# Designing a minibinder against GemA

The target was the regulatory protein GemA from Neisseriaceae, possibly a single domain of it. Its site posed a problem of mixed chemistry: lysines and arginines lay among acidic, aliphatic and aromatic side chains, spread over helices and loops. Charged groups give up favorable interactions with water when buried, while nonpolar groups need a close fit, and a binder must reconcile the two.

Target sequence: MFEPQEDMAGQVKKIRALWLELHRLGAVRNPSELALAKFVKRMTGVDYQGWLDVDNASKVIEHLKKWVLRVVGTV

Starting minibinder, 70 residues: PSPLSRHIDDFDREDEIYDRTLARLKTSPSGSPEAIAALKRRFEAMEAVYAKRFQELFAEEEARRAAQNQ

The two are predicted to dock like this:
Amino acid sequence: MFEPQEDMAGQVKKIRALWLELHRLGAVRNPSELALAKFVKRMTGVDYQGWLDVDNASKVIEHLKKWVLRVVGTV
Amino acid sequence: PSPLSRHIDDFDREDEIYDRTLARLKTSPSGSPEAIAALKRRFEAMEAVYAKRFQELFAEEEARRAAQNQ
């Protein structure tokens, strides 16, 4: 089996890490892959975070980073 | 739409129903702490079923894509 591109694997790992951080911060109720897939689909139309192209993955990452900053900045 | 896409949409609908029901219980005299806890337990059980099926559907799609790339 051919492995996916390193950049995409790294971006997906970053997205998952940010999602879990939002969960630890109390902003995200559900840390599961399904809940993340729902969020990603609503944001990009893509059914699974592992299938995001570079541009969409970057947009999701930036959105999640801003969300983290909002959560920590309002405490 | 693919089976995976439909599954995500189905869960999204269930999650929306849960959120509306929870909000109604929190503002209702009939919304006791026990009723809210029961709703949360039922949703968590249902969500676990959706999450398991999601992983199965994802694994099937990944296998299809890997076979096509050979």
């Amino acid at each position: 089996m051919f492995e996916p591109q390193e950049d995409m694997a790294g971006q997906v790992k970053k997205i998952r890490a940010l999602w879990l951080e939002l969960h630890r911060l109390g902003a995200v109720r559900n840390p599961s892959e399904l809940a993340l897939a729902k969020f990603v689909k609503r944001m990009t139309g893509v059914d699974y975070q592992g299938w995001l192209d570079v541009d969409n993955a970057s947009k999701v990452i930036e959105h999640l980073k801003k969300w983290v900053l909002r959560v920590v900045g309002t405490v | 739409p693919s089976p995976l896409s439909r599954h995500i949409d189905d869960f999204d609908r269930e999650d929306e129903i849960y959120d509306r029901t929870l909000a109604r219980l929190k503002t209702s005299p009939s919304g006791s702490p026990e009723a809210i806890a029961a709703l949360k337990r039922r949703f968590e059980a249902m969500e676990a079923v959706y999450a398991k099926r999601f992983q199965e559907l994802f694994a099937e799609e990944e296998a299809r894509r890997a076979a096509q790339n050979q």

All structures and binding effects described here came from computation, and none was measured. At each step, a script mutated the parent sequence, meaning the best design up to that point. Mutations always refer to the binder. The starting design had no reliably modelled position on the target.

## Step 1: R65Q

R65 lay in binder helix 2, and its contacts were unknown because the parent's placement was uncertain. With R65Q, the predicted affinity stayed about where it was. The neutral glutamine made no lasting contact with the target, and the parent sequence was kept.

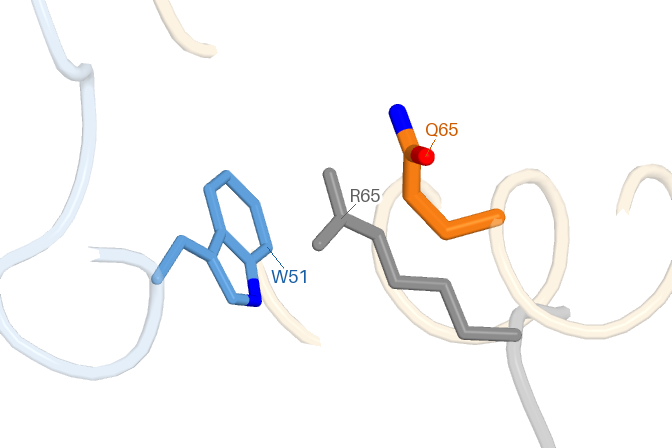
R65Q near target W51, with the old side chain in gray, the new one in orange and the target in blue. Each close-up shows one of several predicted models, with close polar atoms joined by dashes; the description keeps to bonds found in a majority of the models.

## Step 2: F58D

F58, also in helix 2, likewise had no contacts that could be assigned. Carrying F58D, the design was predicted to be a weaker binder, and it was dropped. Its placement remained uncertain, so contacts offered no explanation, although trading an aromatic ring for a small carboxylate removes much nonpolar surface.

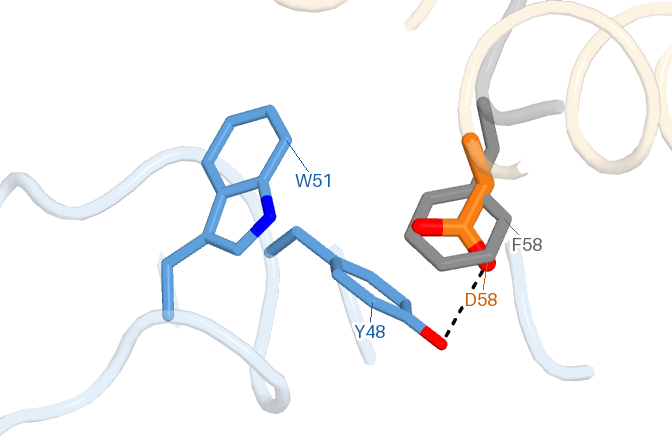
F58D with target Y48 and W51.

## Step 3: D12Y

D12 was an acidic residue in helix 1 whose partners were unresolved. The D12Y variant was modelled as a looser binder and was set aside. It had no dependable binding geometry either. Losing a negative charge may have been costly against a site rich in basic residues.

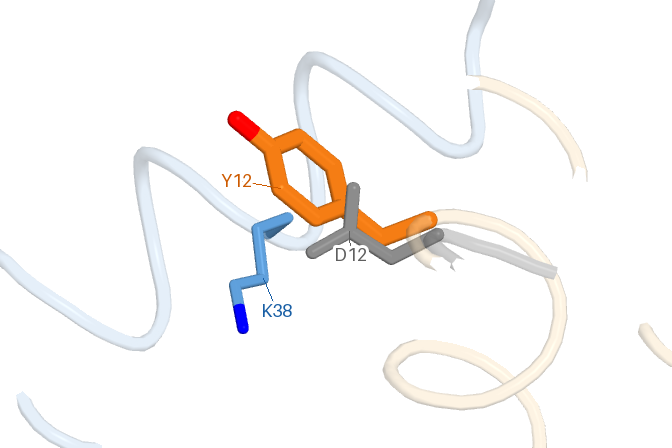
D12Y with target K38, the old binder laid onto the new pose.

## Step 4: F43Y

F43, in helix 2, had no defined contacts. Once the binder underwent F43Y, its complex was predicted to form far more readily, and this variant became the parent sequence. The binder now had a defined position, yet Y43 only grazed target R29. So light a contact did not explain so large a gain from an added hydroxyl.

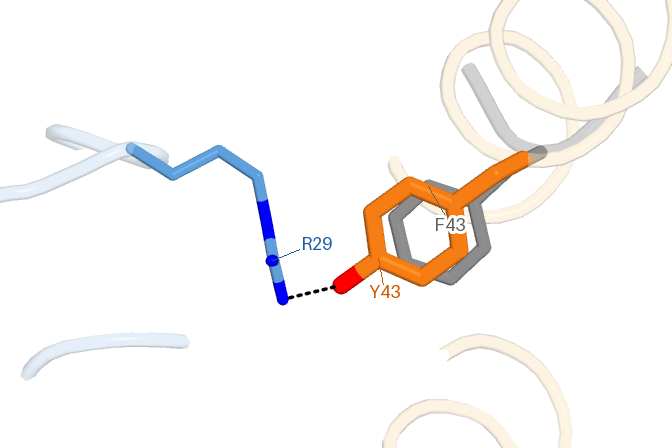
F43Y with target R29.

## Step 5: D19Q

In the new parent, D19 of helix 1 formed a salt bridge with target R29. What D19Q did was reduce predicted binding, so the aspartate stayed. Q19 held no steady contact, and binder Y18 also lost its packing against R29. The carboxylate may have held that flexible arginine where the tyrosine could reach it.

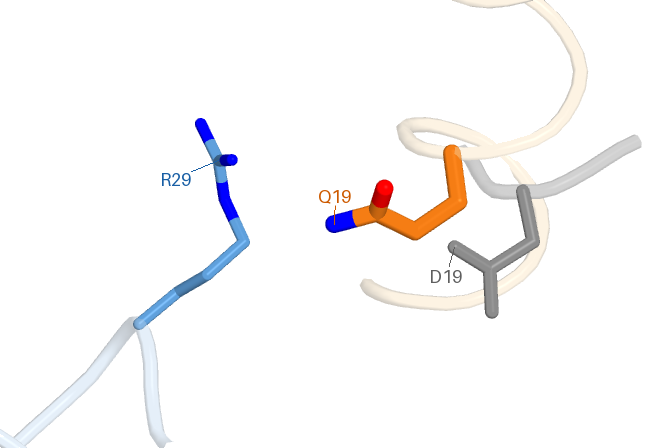
D19Q with target R29.

## Step 6: F11L

F11, in helix 1, rested against target L34 and K38. With F11L, the computed affinity fell sharply, and the mutation was discarded. The binder could no longer be placed with confidence. Leucine is nonpolar too, but it probably could not cover L34 and the hydrocarbon stem of K38 as a broad ring did.

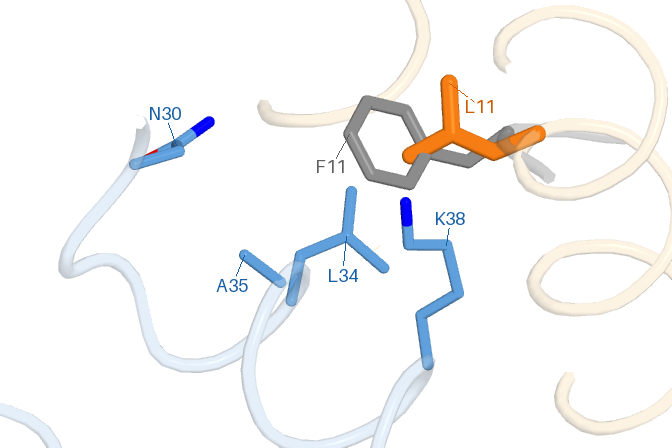
F11L with target N30, L34, A35 and K38.

## Step 7: E47G

E47, in helix 2, brushed target N30. Carrying E47G, the design was predicted to bind much like its parent, which was retained. Glycine made no persistent contact, and binder F11 lost its packing against target K38. Neither interaction appeared decisive in this background.

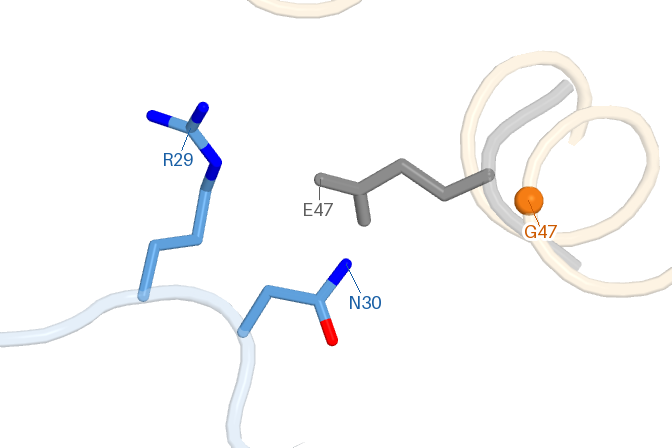
E47G with target R29 and N30.

## Step 8: D9V

D9, in helix 1, made a salt bridge with target K41. The D9V variant was modelled as binding more loosely and was not kept. Valine hardly reached K41, and the backbone hydrogen bond from binder S5 to that lysine disappeared. The charge pair probably helped organize the neighboring interaction.

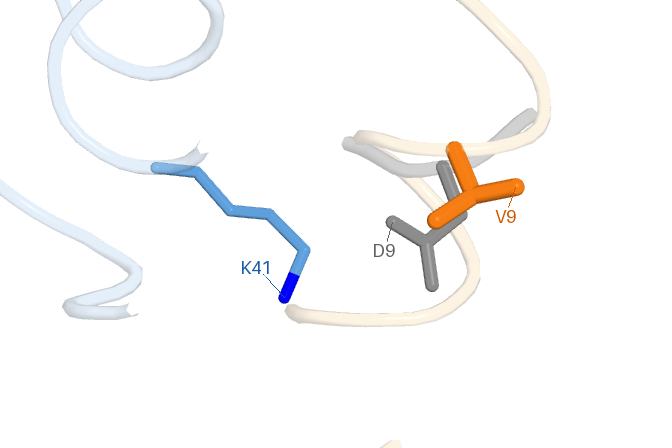
D9V with target K41.

## Step 9: A51F+E61A

In helix 2, A51 lightly touched target L34, while E61 lay against target W51. After A51F+E61A, the complex was predicted to form less readily, and both mutations were dropped. F51 packed against target S32 and L34, and A61 still met W51. The added contact thus brought no net benefit, but the contacts did not explain the loss or show which mutation caused it.

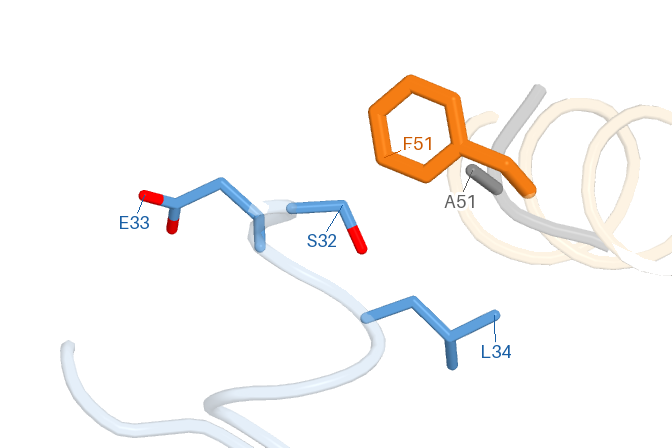
A51F with target S32, E33 and L34.

## Step 10: D9W

This mutation again replaced the aspartate paired with target K41. The effect of D9W was to reduce predicted binding, and D9 was retained. Tryptophan found no stable contact, and the backbone hydrogen bond from binder S5 to K41 was lost once more. A small and a large uncharged residue had fared alike, suggesting that charge mattered more than size here.

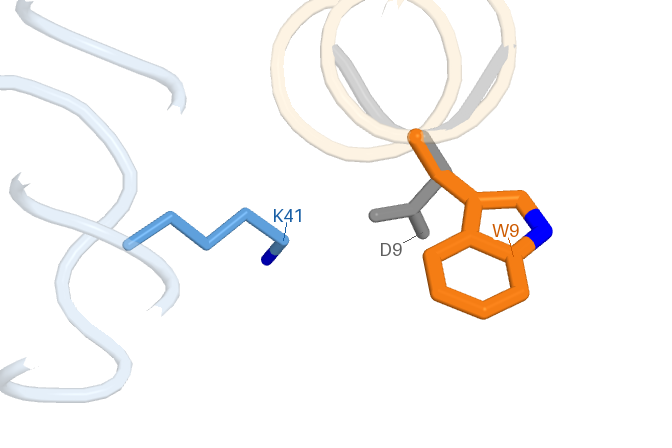
D9W with target K41.

## Step 11: D15Q

D15, in helix 1, formed salt bridges with both R29 and K38 of the target. With D15Q, the predicted affinity dropped steeply, leaving the parent in place. The variant had no trustworthy docking position. An amide can form hydrogen bonds but cannot offset neighboring positive charges, which probably made glutamine a poor substitute.

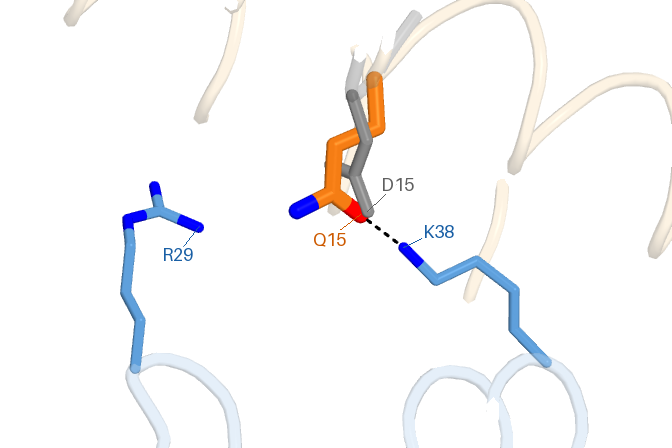
D15Q with target R29 and K38.

## Step 12: E62I+R65I

E62 and R65, in helix 2, both leaned on target W51. Carrying E62I+R65I, the design was expected to be a weaker binder, and it was passed over. I62 only skimmed the tryptophan, and I65 had no steady contact. Lost packing may have contributed, though the two mutations were not separated.

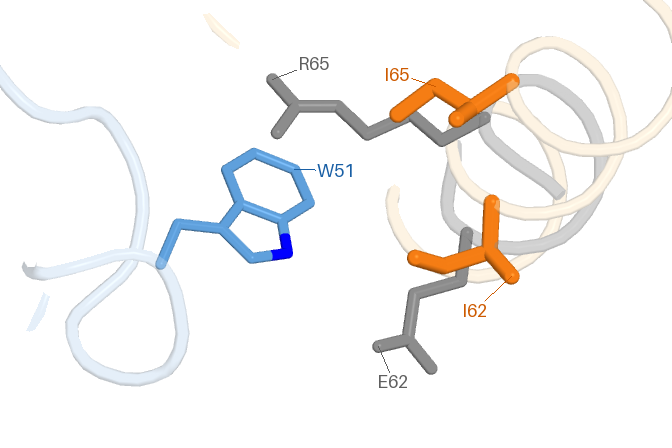
E62I+R65I with target W51.

## Step 13: E47I+E61K

In helix 2, E47 made glancing contact with target N30, and E61 rested on target W51. The E47I+E61K variant was modelled as a far looser binder and was discarded. Its position on the target became uncertain. Removing two negative charges while adding a positive one plausibly disfavored this basic site, but neither mutation could be blamed alone.

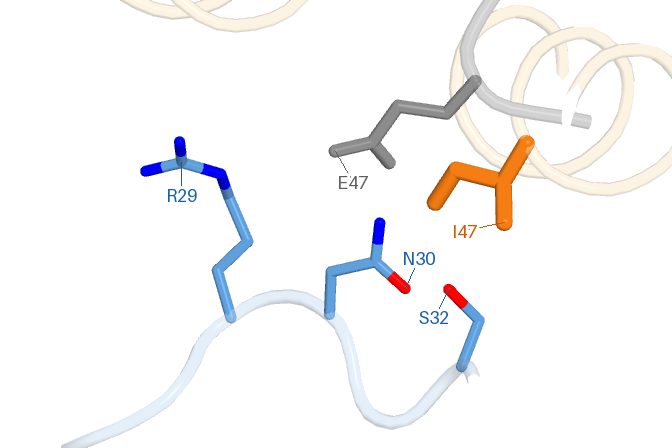
E47I with target R29, N30 and S32.

## Step 14: Y50A

Y50, in helix 2, had only marginal contact with target L34. After Y50A, the complex was predicted to form about as readily as before, and the parent was kept. Alanine touched L34 just as lightly, suggesting that the ring contributed little to the interface.

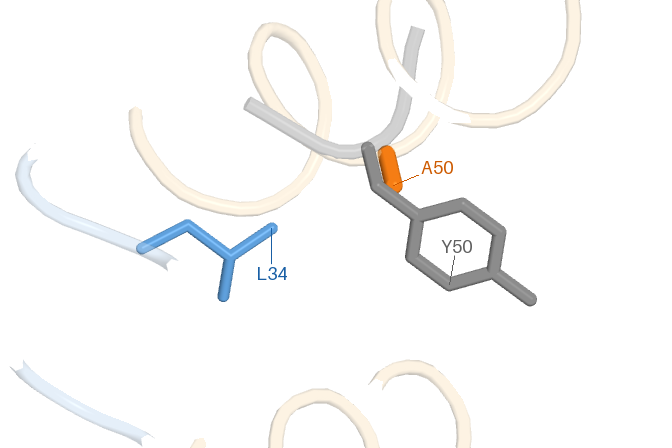
Y50A with target L34.

## Step 15: I8R+Y18F

In helix 1, I8 nestled against target K38, K41 and D47, and Y18 lay against target R29. What I8R+Y18F did was greatly reduce predicted binding, so neither mutation was carried forward. No reliable placement remained. A long, positive arginine between lysines was a plausible cause, although the missing hydroxyl at position 18 could also have mattered.

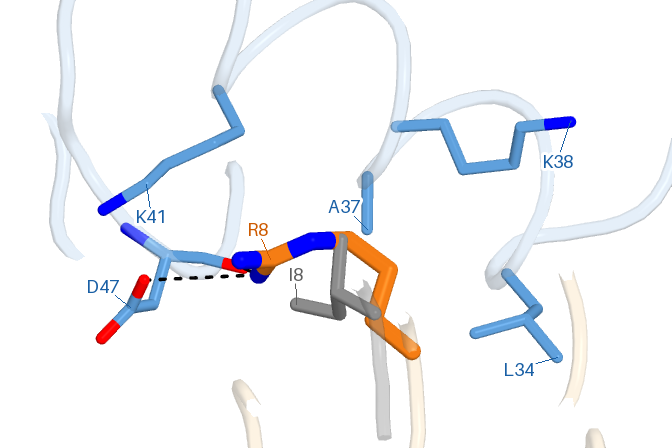
I8R with target L34, A37, K38, K41 and D47.

## Step 16: F11Y+F54Y

F11 in helix 1 contacted target L34 and K38, while F54 in helix 2 contacted target E33, L34, A37 and Y48. With F11Y+F54Y, the computed affinity rose greatly, and this design became the parent sequence.

Y11 preserved the ring's packing and added a hydrogen bond to target N30. Y54 stayed against E33, L34 and A37 but no longer packed against Y48. The new hydrogen bond offered a possible explanation, but neither mutation was tested alone.

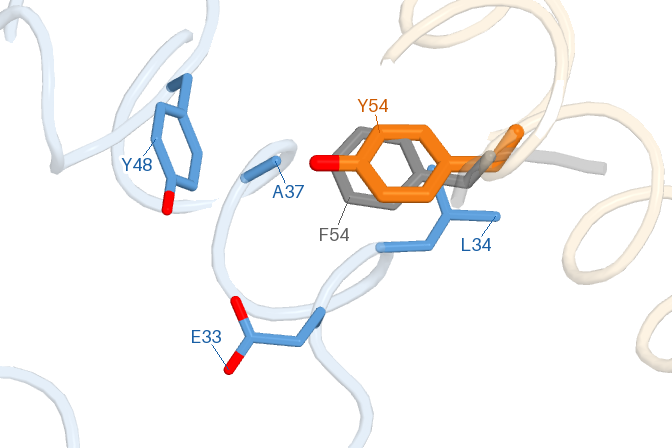
F54Y with target E33, L34, A37 and Y48.

## Step 17: E62A

In this parent, E62 of helix 2 only grazed target W51. Carrying E62A, the design was predicted to be a stronger binder, and it became the new parent. A62 touched W51 just as faintly, so contacts did not account for the gain. Alanine's strong preference for helices may have helped, a property that the isoleucine tried earlier does not share.

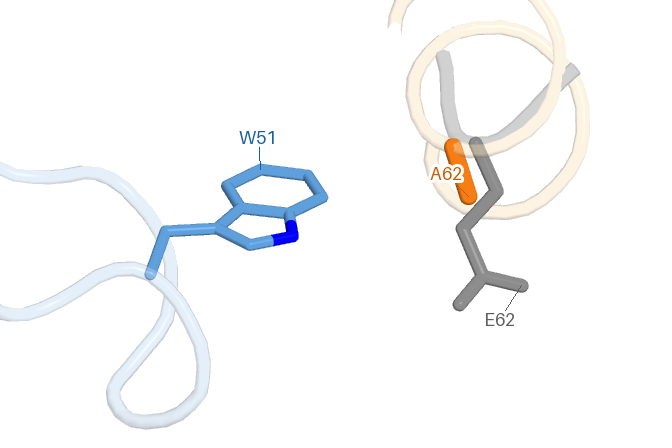
E62A with target W51.

## Step 18: Y11V

Y11, in helix 1, hydrogen-bonded to target N30 and packed against target L34 and K38. The Y11V variant was modelled as binding more loosely, so tyrosine stayed. Valine retained only the L34 contact, and binder D15 lost its salt bridge to target R29. Together with F11L, this suggested that the position needed the reach and breadth of an aromatic ring.

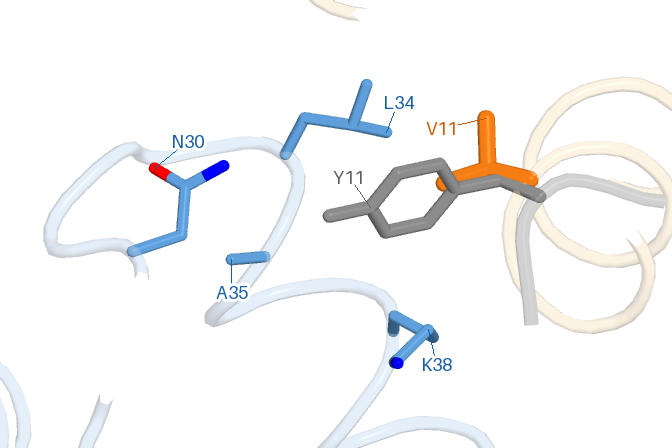
Y11V with target N30, L34, A35 and K38.

## Step 19: I8F

I8, in helix 1, fitted against target A37, K38, K41 and D47. After I8F, the complex was predicted to form far less readily, and the mutation was rejected. The binder lost its well-defined position. Since phenylalanine is also nonpolar, size or shape was the likely problem, consistent with the earlier result for the pair containing the longer arginine.

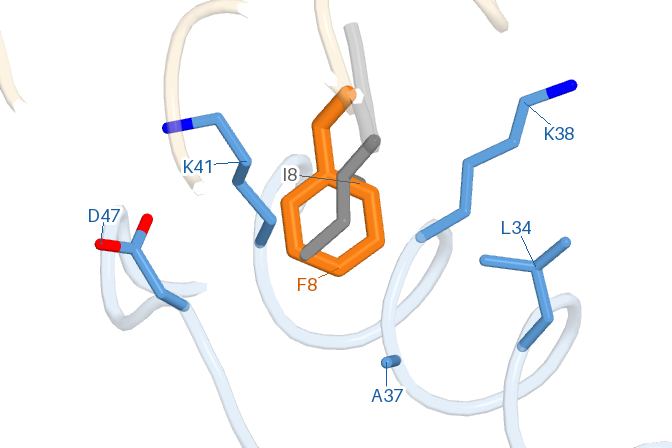
I8F with target L34, A37, K38, K41 and D47.

## The final design

The best design came from step 17 and carried F11Y+F43Y+F54Y+E62A. It had a confidently modelled interface and was predicted to bind far better than the starting design.

Final sequence: PSPLSRHIDDYDREDEIYDRTLARLKTSPSGSPEAIAALKRRYEAMEAVYAKRYQELFAEEAARRAAQNQ

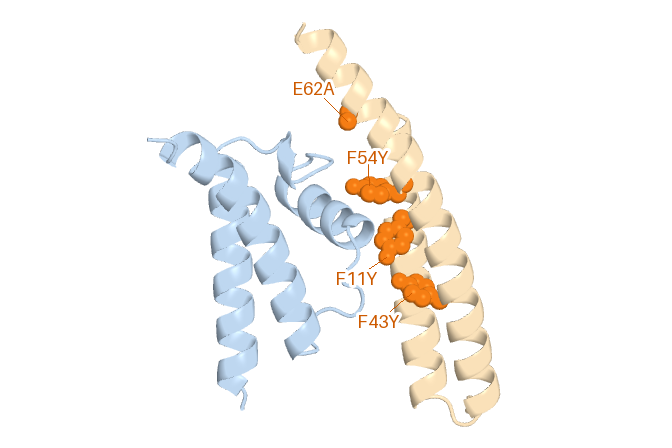
The final complex, with the target in pale blue, the binder in pale orange and the side chains that differ from the start as orange spheres.

## What the target wanted from a binder

The predictions favored an acidic face on helix 1. Binder D9 paired with target K41, D12 with R42, D15 with R29 and K38, and D19 with R29. Every uncharged replacement tried at these positions lowered predicted binding, most severely at D15. Nearby, binder S5 hydrogen-bonded to target K41 and D47, and Y18 lay against R29.

Among these charges, the predictions favored closely matched shapes: a compact, branched isoleucine at binder position 8, and an aromatic ring at position 11, where tyrosine also reached target N30. On helix 2, binder Y54 covered target E33, L34 and A37, and F58 met Y48 and W51. Binder L4, E61 and R65 also packed against that tryptophan. Tyrosine at 43 and alanine at 62 were favored for reasons the contacts left unclear. Positions 47 and 50 tolerated smaller residues in an earlier parent, although E47 hydrogen-bonded to target N30 in the final model.

The predictions argued against neutralizing the interface aspartates, enlarging I8, or replacing the rings at 11 and 58 with the smaller side chains tried. More tentatively, since the evidence came from paired mutations, they also argued against bringing extra positive charge to this site.